Q: The target is a DinB superfamily protein from Balneolaceae: MDIKQSQIDSLIDDVAYLEHEAEALKYVIESVPYDESPEGGRSISEILLYLDHAQQNYYRRVIEDAFKSVRPINLNAYSRPEDTFEVDEDLLKDIQKLLYKISKHRVALLNLIKNIQLIDWEREISRGKETLTLYEFVNQMVRKERSTLKEIADLVMAYQNSKQVQREMQSRNPDQ

The starting minibinder is: MSDREDLSPEERERAQKLIIRILDSFRRLFSNYPELSAKEYRELLEEFIEAFDEARSEGFTRAAFARVLREL

In silico complex, binder last:
Amino acid sequence: MDIKQSQIDSLIDDVAYLEHEAEALKYVIESVPYDESPEGGRSISEILLYLDHAQQNYYRRVIEDAFKSVRPINLNAYSRPEDTFEVDEDLLKDIQKLLYKISKHRVALLNLIKNIQLIDWEREISRGKETLTLYEFVNQMVRKERSTLKEIADLVMAYQNSKQVQREMQSRNPDQ
Amino acid sequence: MSDREDLSPEERERAQKLIIRILDSFRRLFSNYPELSAKEYRELLEEFIEAFDEARSEGFTRAAFARVLREL
Repeated sequence: MDIKQSQIDSLIDDVAYLEHEAEALKYVIESVPYDESPEGGRSISEILLYLDHAQQNYYRRVIEDAFKSVRPINLNAYSRPEDTFEVDEDLLKDIQKLLYKISKHRVALLNLIKNIQLIDWEREISRGKETLTLYEFVNQMVRKERSTLKEIADLVMAYQNSKQVQREMQSRNPDQ
Repeated sequence: MSDREDLSPEERERAQKLIIRILDSFRRLFSNYPELSAKEYRELLEEFIEAFDEARSEGFTRAAFARVLREL
């Protein structure tokens, strides 16, 4: 398995983009009901709380241990983010503080990742019968985070569509 | 310092156009993720960030931006 420096550089950029994405969200999300749960789902702020929990308490720890360990690590020894997640009610209601924390924690993770040498990106991580490289593990983190951002985008657009329908109904029946 | 949330009609129209661009870029970027290459994702993300940089260069505060977005 021959991981090239250009692949590492691209992955580092992908990891860094969450800081920019969090900054941009501060402008889009403040005017939507970010702490309200849709039927059968999580609110935008719960989704973001989970993302931050996963980066701090799962991904960062696995990456640190894989980088420092002389032996392959086993993901089955780590508690999954969904099993340790607890809603922080104060952050749930303060989206600007939450987005700031996500960005700050990503900067710290990025600094860790920039210290990983090319050969160490090939270190093995086991998950049951399958193995990943550290590169593949970090790439999976980025992919999951981008799927999470897609879920948020869908919620934002659903809110905007709902507002348009409400305005059309009020135009026809202004006393409602 | 006085709040710049009170926009002229011309400023409001420009803010609305920027917000529509930002929402469209946001949806295109994040709703298309599994099908995008790394290069395509980067290019769309840069377009998304550029729209915000334009809003900041015109002096729109987050509160003014959020007010206009709420009214869309």

A: Every structure and change in binding described here is computed, not measured.

Q: In the first round, does the binder variant with R27F and A66V outperform the starting design?

A: Yes, it is predicted to outperform the start, which has no reliable binding mode. In helix 1, F27 lies against target V156 and M157, nonpolar side chains that plausibly suit a ring better than a charged arginine. In helix 3, V66 meets target E30 and S31. Neither edit can take the credit alone, and both enter the parent, the best design so far.

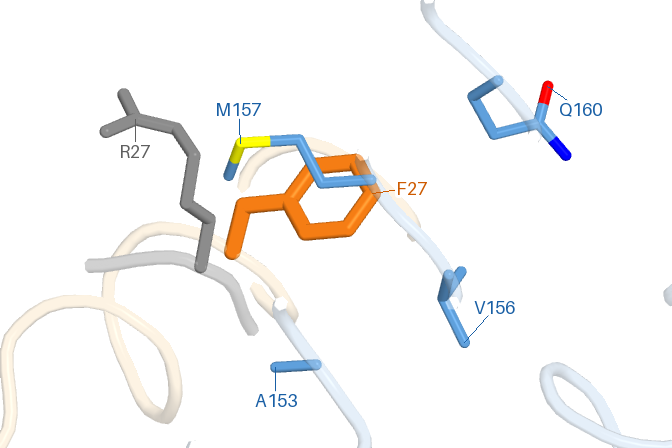
R27F beside target V156 and M157, with the old side chain gray, the new one orange and target residues blue. The close-ups each come from a single predicted structure, whose polar contacts are dashed; the text counts only contacts that most of the models share.

Q: What is the impact of F30L, L69K and R70K on binding strength?

A: Predicted strength decreases, and the variant cannot be placed with confidence. In the parent, F30 rests on target E21 and L149, L69 touches target V28 and S31, and R70 hydrogen-bonds to the backbone of target E30. Losing a ring, bringing charge near a valine or disturbing that bond could each contribute. The parent stays.

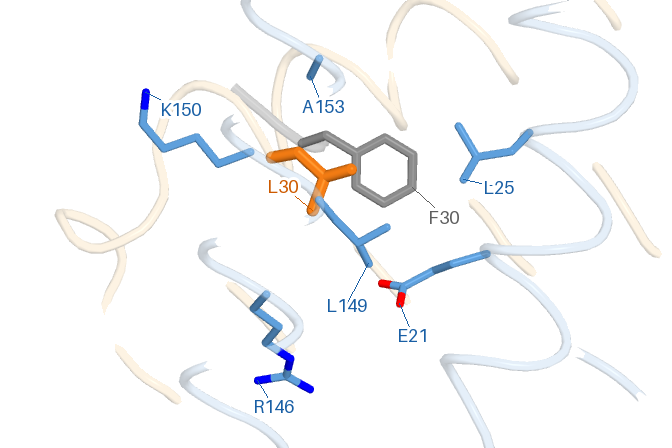
F30L near target E21, L25 and L149.

Q: Where does the variant with P34T and F52E stand relative to the parent?

A: Far behind in the predictions, with no dependable docked structure, so both edits are dropped. The parent's P34 makes no lasting target contact, while F52 in helix 2 covers target A24 and Y27. Trading that ring for a charge may cost nonpolar packing, though removing the proline could also affect the backbone.

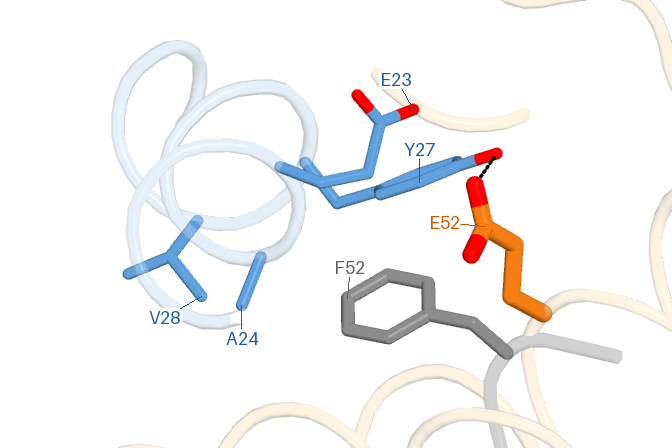
F52E beside target A24 and Y27.

Q: Do S31G, Y33A and R42K strengthen binding?

A: Yes, predicted binding strengthens greatly, and all three join the parent. Binder S31 only grazes the target, whereas G31 makes a backbone hydrogen bond to target K150. A33 keeps the tyrosine's contact with target R146 but not S147, and K42 gives up the arginine's hydrogen bond to target Y17. Elsewhere, binder F30 gains target L25 and binder P34 gains target R146. Smaller side chains may let helix 1 settle closer, although no edit is isolated.

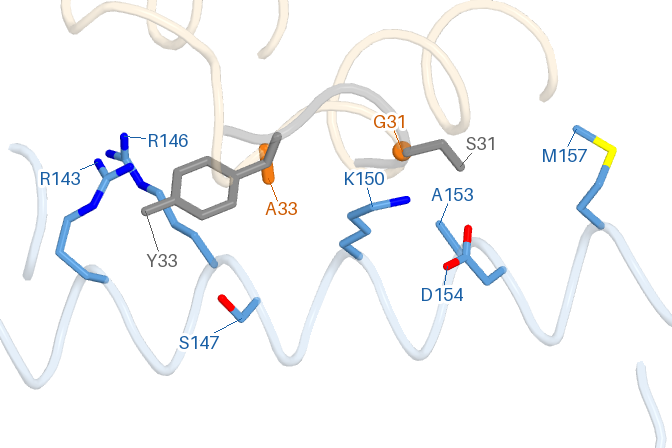
Y33A and S31G facing target R146, S147 and K150.

Q: Claim: with P34T and F52E made on this new parent, variant and parent bind about equally. True or false?

A: True, they are predicted to bind about equally, and the parent stays. T34 keeps target S147 and K150 but loses R146, while E52 touches target A24 and Y27 as the phenylalanine does. Binder L23 and R62 gain contacts, and I49 loses one. The same pair is very costly on the earlier parent, so a better seated binder may tolerate more.

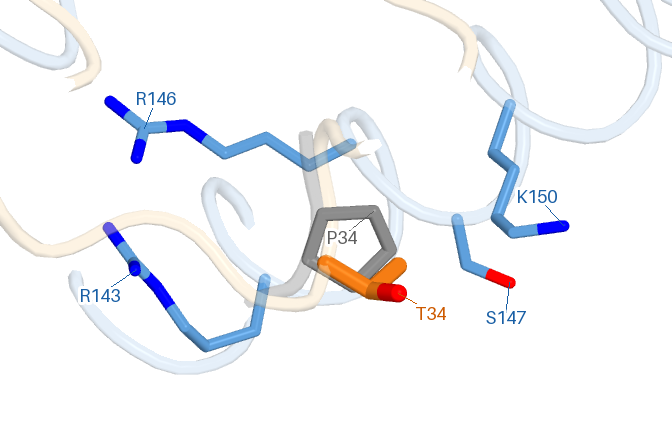
P34T beside target R146, S147 and K150.

Q: Does the variant with P34T and L72S outperform the parent?

A: No, they are predicted to perform alike, and neither edit is kept. Of the proline's target partners, T34 retains only S147. At the binder's tail, S72 hydrogen-bonds to target R167 just as L72 does. That bond uses the binder's backbone, which may be why the side chain seems to matter little.

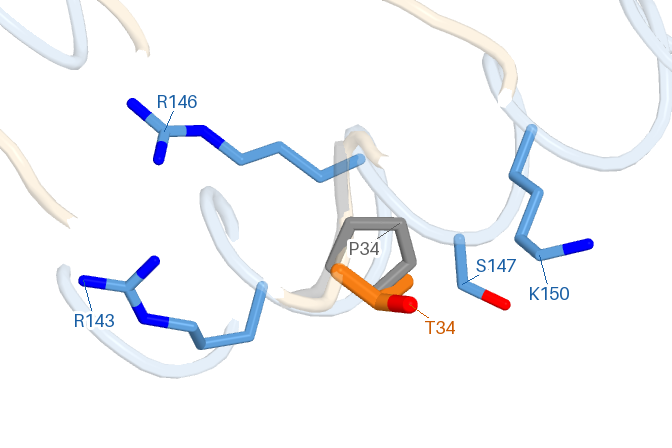
P34T with target R143, R146, S147 and K150.

Q: Identify the impact of R56A and V66P on binding strength.

A: Computed strength decreases, so the parent stands. A56 loses the arginine's light touch on target Y27, and P66 keeps target E30 but loses S31. Among other shifts, binder R62 gains a hydrogen bond to target Y27 but loses its salt bridge to target E30. Proline lacks the backbone NH that helices use for hydrogen bonding, so it may distort helix 3.

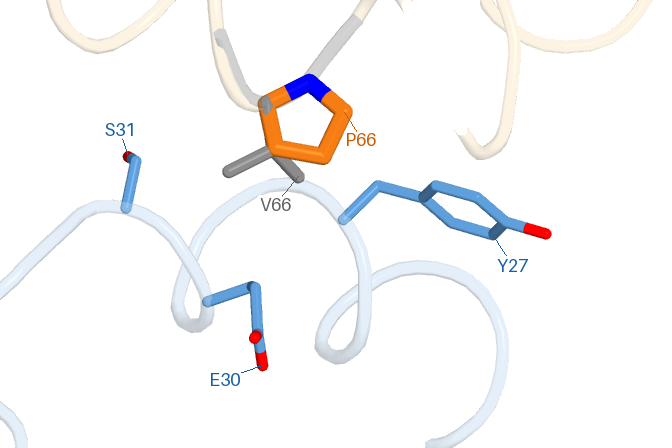
V66P near target Y27, E30 and S31.

Q: Where do Y41W and F48N leave the design relative to the parent?

A: Far behind in predicted binding, and both are discarded. In helix 2, W41 keeps the tyrosine's packing partners and adds target L149, but loses the hydrogen bond to target E21. Binder L45 also loses that glutamate. N48 scarcely reaches target A24, which F48 lies against. The missing bond and the poorer cover of the alanine are both plausible causes.

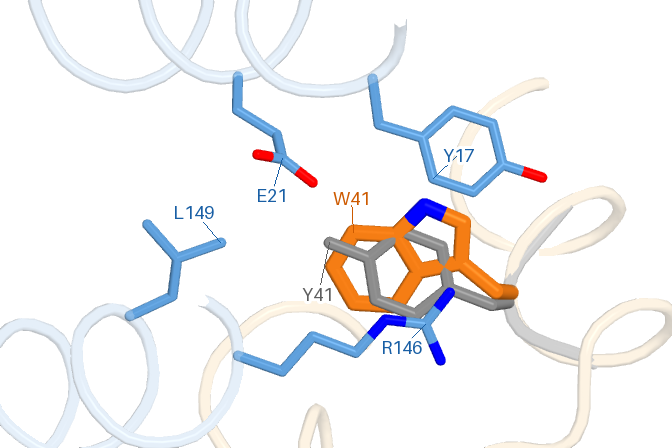
Y41W among target Y17, E21, R146 and L149.

Q: Do F30Y and F48K strengthen binding?

A: No, modelled binding gets much weaker, with no trustworthy placement, and the parent is retained. Its F30 sits among target E21, L25 and L149, where an added hydroxyl might lack room or a partner. K48 puts a charge where a ring covers target A24. Either edit could spoil a close nonpolar fit.

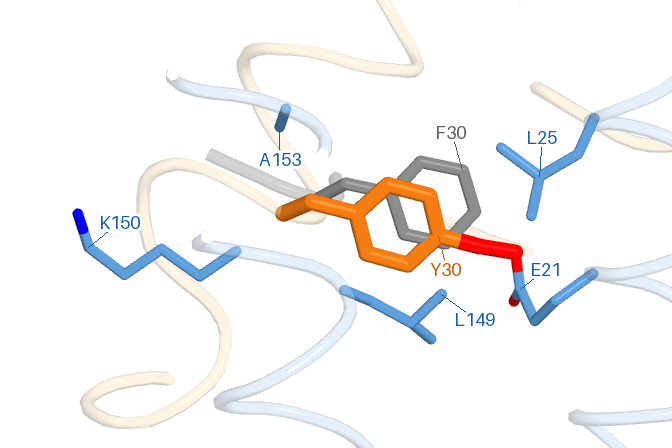
F30Y among target E21, L25 and L149.

Q: Claim: the variant with Y41H and L69H binds about as well as the parent. True or false?

A: False; it is predicted to bind worse and is set aside. H41 keeps a hydrogen bond to target E21 and adds one to R146, but no longer packs against the glutamate. Where L69 simply touches target S31, H69 hydrogen-bonds to target S31, Q160 and K163. However, binder R62 and R70 both lose their bonds to target E30. The new polar contacts apparently fail to repay the losses.

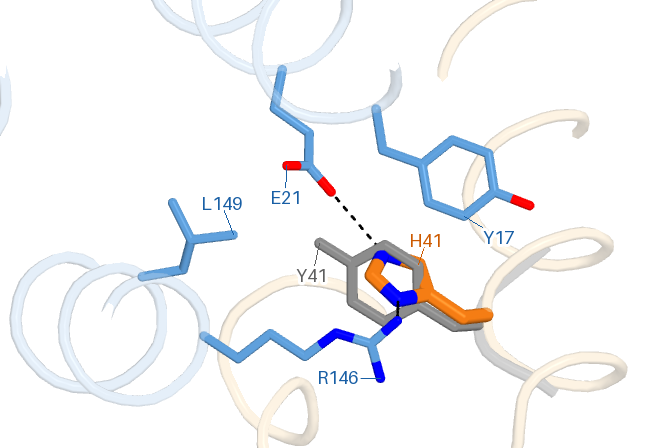
Y41H beside target Y17, E21 and R146.

Q: Does the variant with F27R and F52Q outperform the parent?

A: No, their computed binding is alike, so nothing changes. R27 keeps target M157 but loses A153 and V156, while binder F26 picks up that methionine. Q52 leaves target Y27 and hydrogen-bonds to the backbone of target A24. Restoring the starting arginine suggests that F27 is dispensable in this parent, unless Q52 compensates.

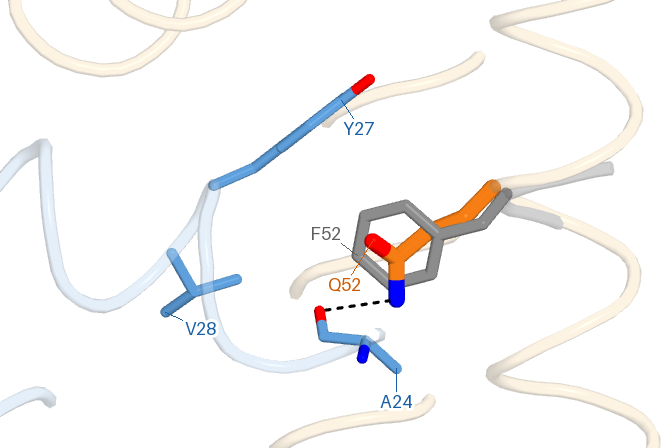
F52Q near target A24, Y27 and V28.

Q: What impact do P34T and F65I have on binding strength?

A: Predicted strength is essentially unaffected, and the parent stays. T34 again loses target R146. In helix 3, I65 lies against target Y27 as F65 does, and that tyrosine gains a hydrogen bond from binder R56 and contact with binder L69. The gains and the loss may cancel, or each may be minor.

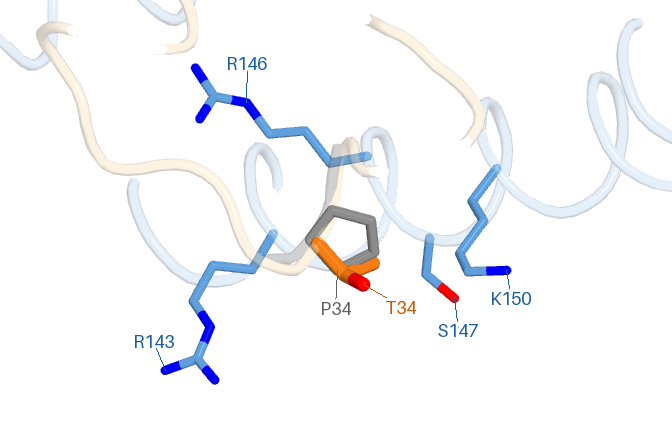
P34T facing target R146, S147 and K150.

Q: Where does the variant with F26Q, F30Y and L36Y stand against the parent?

A: Far behind by prediction, with no convincing bound arrangement, so none is kept. The parent's F26 spans target L25, V28, A153 and V156, a nonpolar patch that glutamine probably suits poorly. F30Y again alters the ring beside target L25 and L149, and L36Y enlarges a loop residue that only brushes target R146. Both variants containing F30Y fare badly, but it never appears alone.

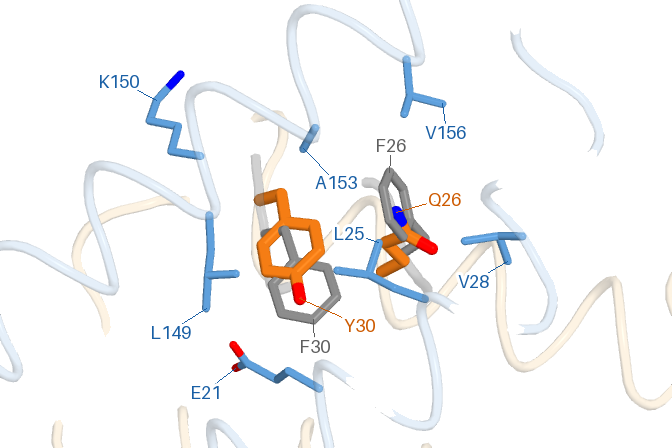
F30Y and F26Q near target L25, V28, L149, A153 and V156.

Q: Do F52E and F65I strengthen binding?

A: Yes, they strengthen predicted binding, and both enter the parent. E52 still touches target A24 and Y27, and I65 still touches that tyrosine. The differences lie nearby: binder R56 hydrogen-bonds to target Y27 and binder L69 gains target Y27 and V28, while binder I49 loses target H20. Removing two rings may let neighbours close around the tyrosine. Each edit comes out level when paired with P34T on the same parent, so their separate shares are unclear.

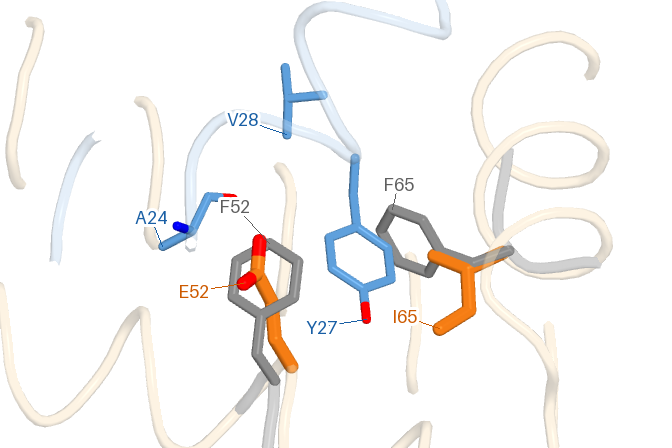
F52E and F65I around target A24, Y27 and V28.

Q: Claim: the variant with P34A and R62V binds about as well as the parent. True or false?

A: False; its expected binding is far worse, and the parent stands. A34 loses the proline's contacts with target R146 and K150. V62 keeps target Y27 but loses Q96 and the salt bridge to E30, and binder L69 slips off target Y27 and V28. A short, neutral valine cannot replace that charge pair, though the loss at position 34 may matter too.

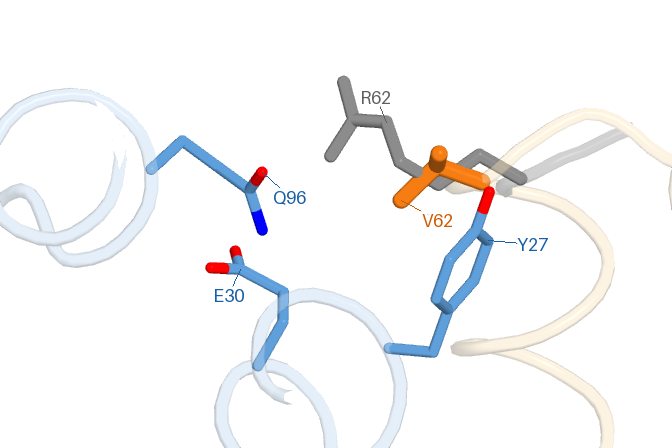
R62V near target Y27, E30 and Q96.

Q: Does the variant with L69F and E71R outperform the parent?

A: No, it is predicted to underperform and is not kept. F69 retains the leucine's contacts with target V28 and S31 but loses Y27, as do binder R56 and V66. R71 lacks the backbone hydrogen bond that E71 makes to target R167. The larger ring or the reversed charge may displace helix 3.

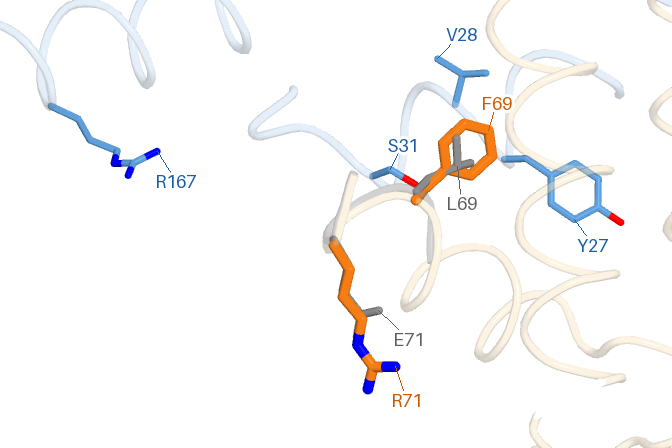
L69F and E71R with target Y27, V28, S31 and R167.

Q: Which design is best overall?

A: The parent from round fourteen, which carries R27F, S31G, Y33A, R42K, F52E, F65I and A66V. It has a confidently modelled interface and is predicted to bind far better than the start.

Its sequence is: MSDREDLSPEERERAQKLIIRILDSFFRLFGNAPELSAKEYKELLEEFIEAEDEARSEGFTRAAIVRVLREL

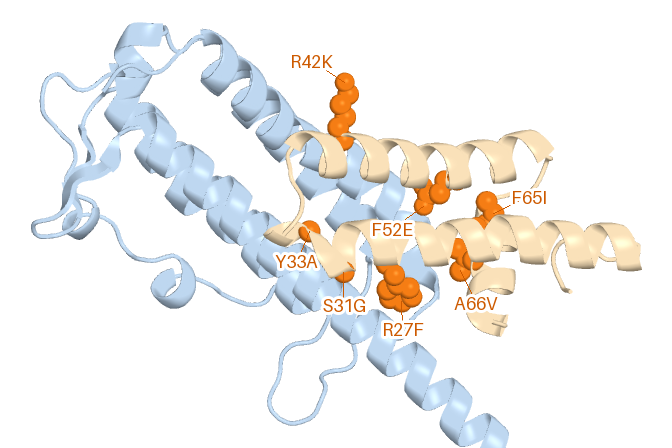
The whole final complex, with the target pale blue, the binder pale orange and side chains that differ from the start as orange spheres.

Q: What does this target want from a binder?

A: The predictions favor a nonpolar centre with specific polar bonds around it, though grouped edits make each position's role an inference. In helix 1, they favor phenylalanines at 26 and 30 over target L25, V28, L149, A153 and V156, with small residues at 31 and 33. In helix 2, they favor Y41 hydrogen-bonding to target E21 and F48 covering target A24.

Around target Y27, they favor binder E52 and I65 together, supported by R56, V66 and L69. Binder R62 and R70 hold target E30 through its side chain and backbone respectively. Binder positions 27 and 72 look more forgiving, and 34 accepts threonine once the binder is well seated.

The changes to avoid are those seen in variants with weaker predicted binding: more polar residues at 26, 30 or 48, other rings at 41, proline at 66, valine at 62, and charged or aromatic replacements for L69.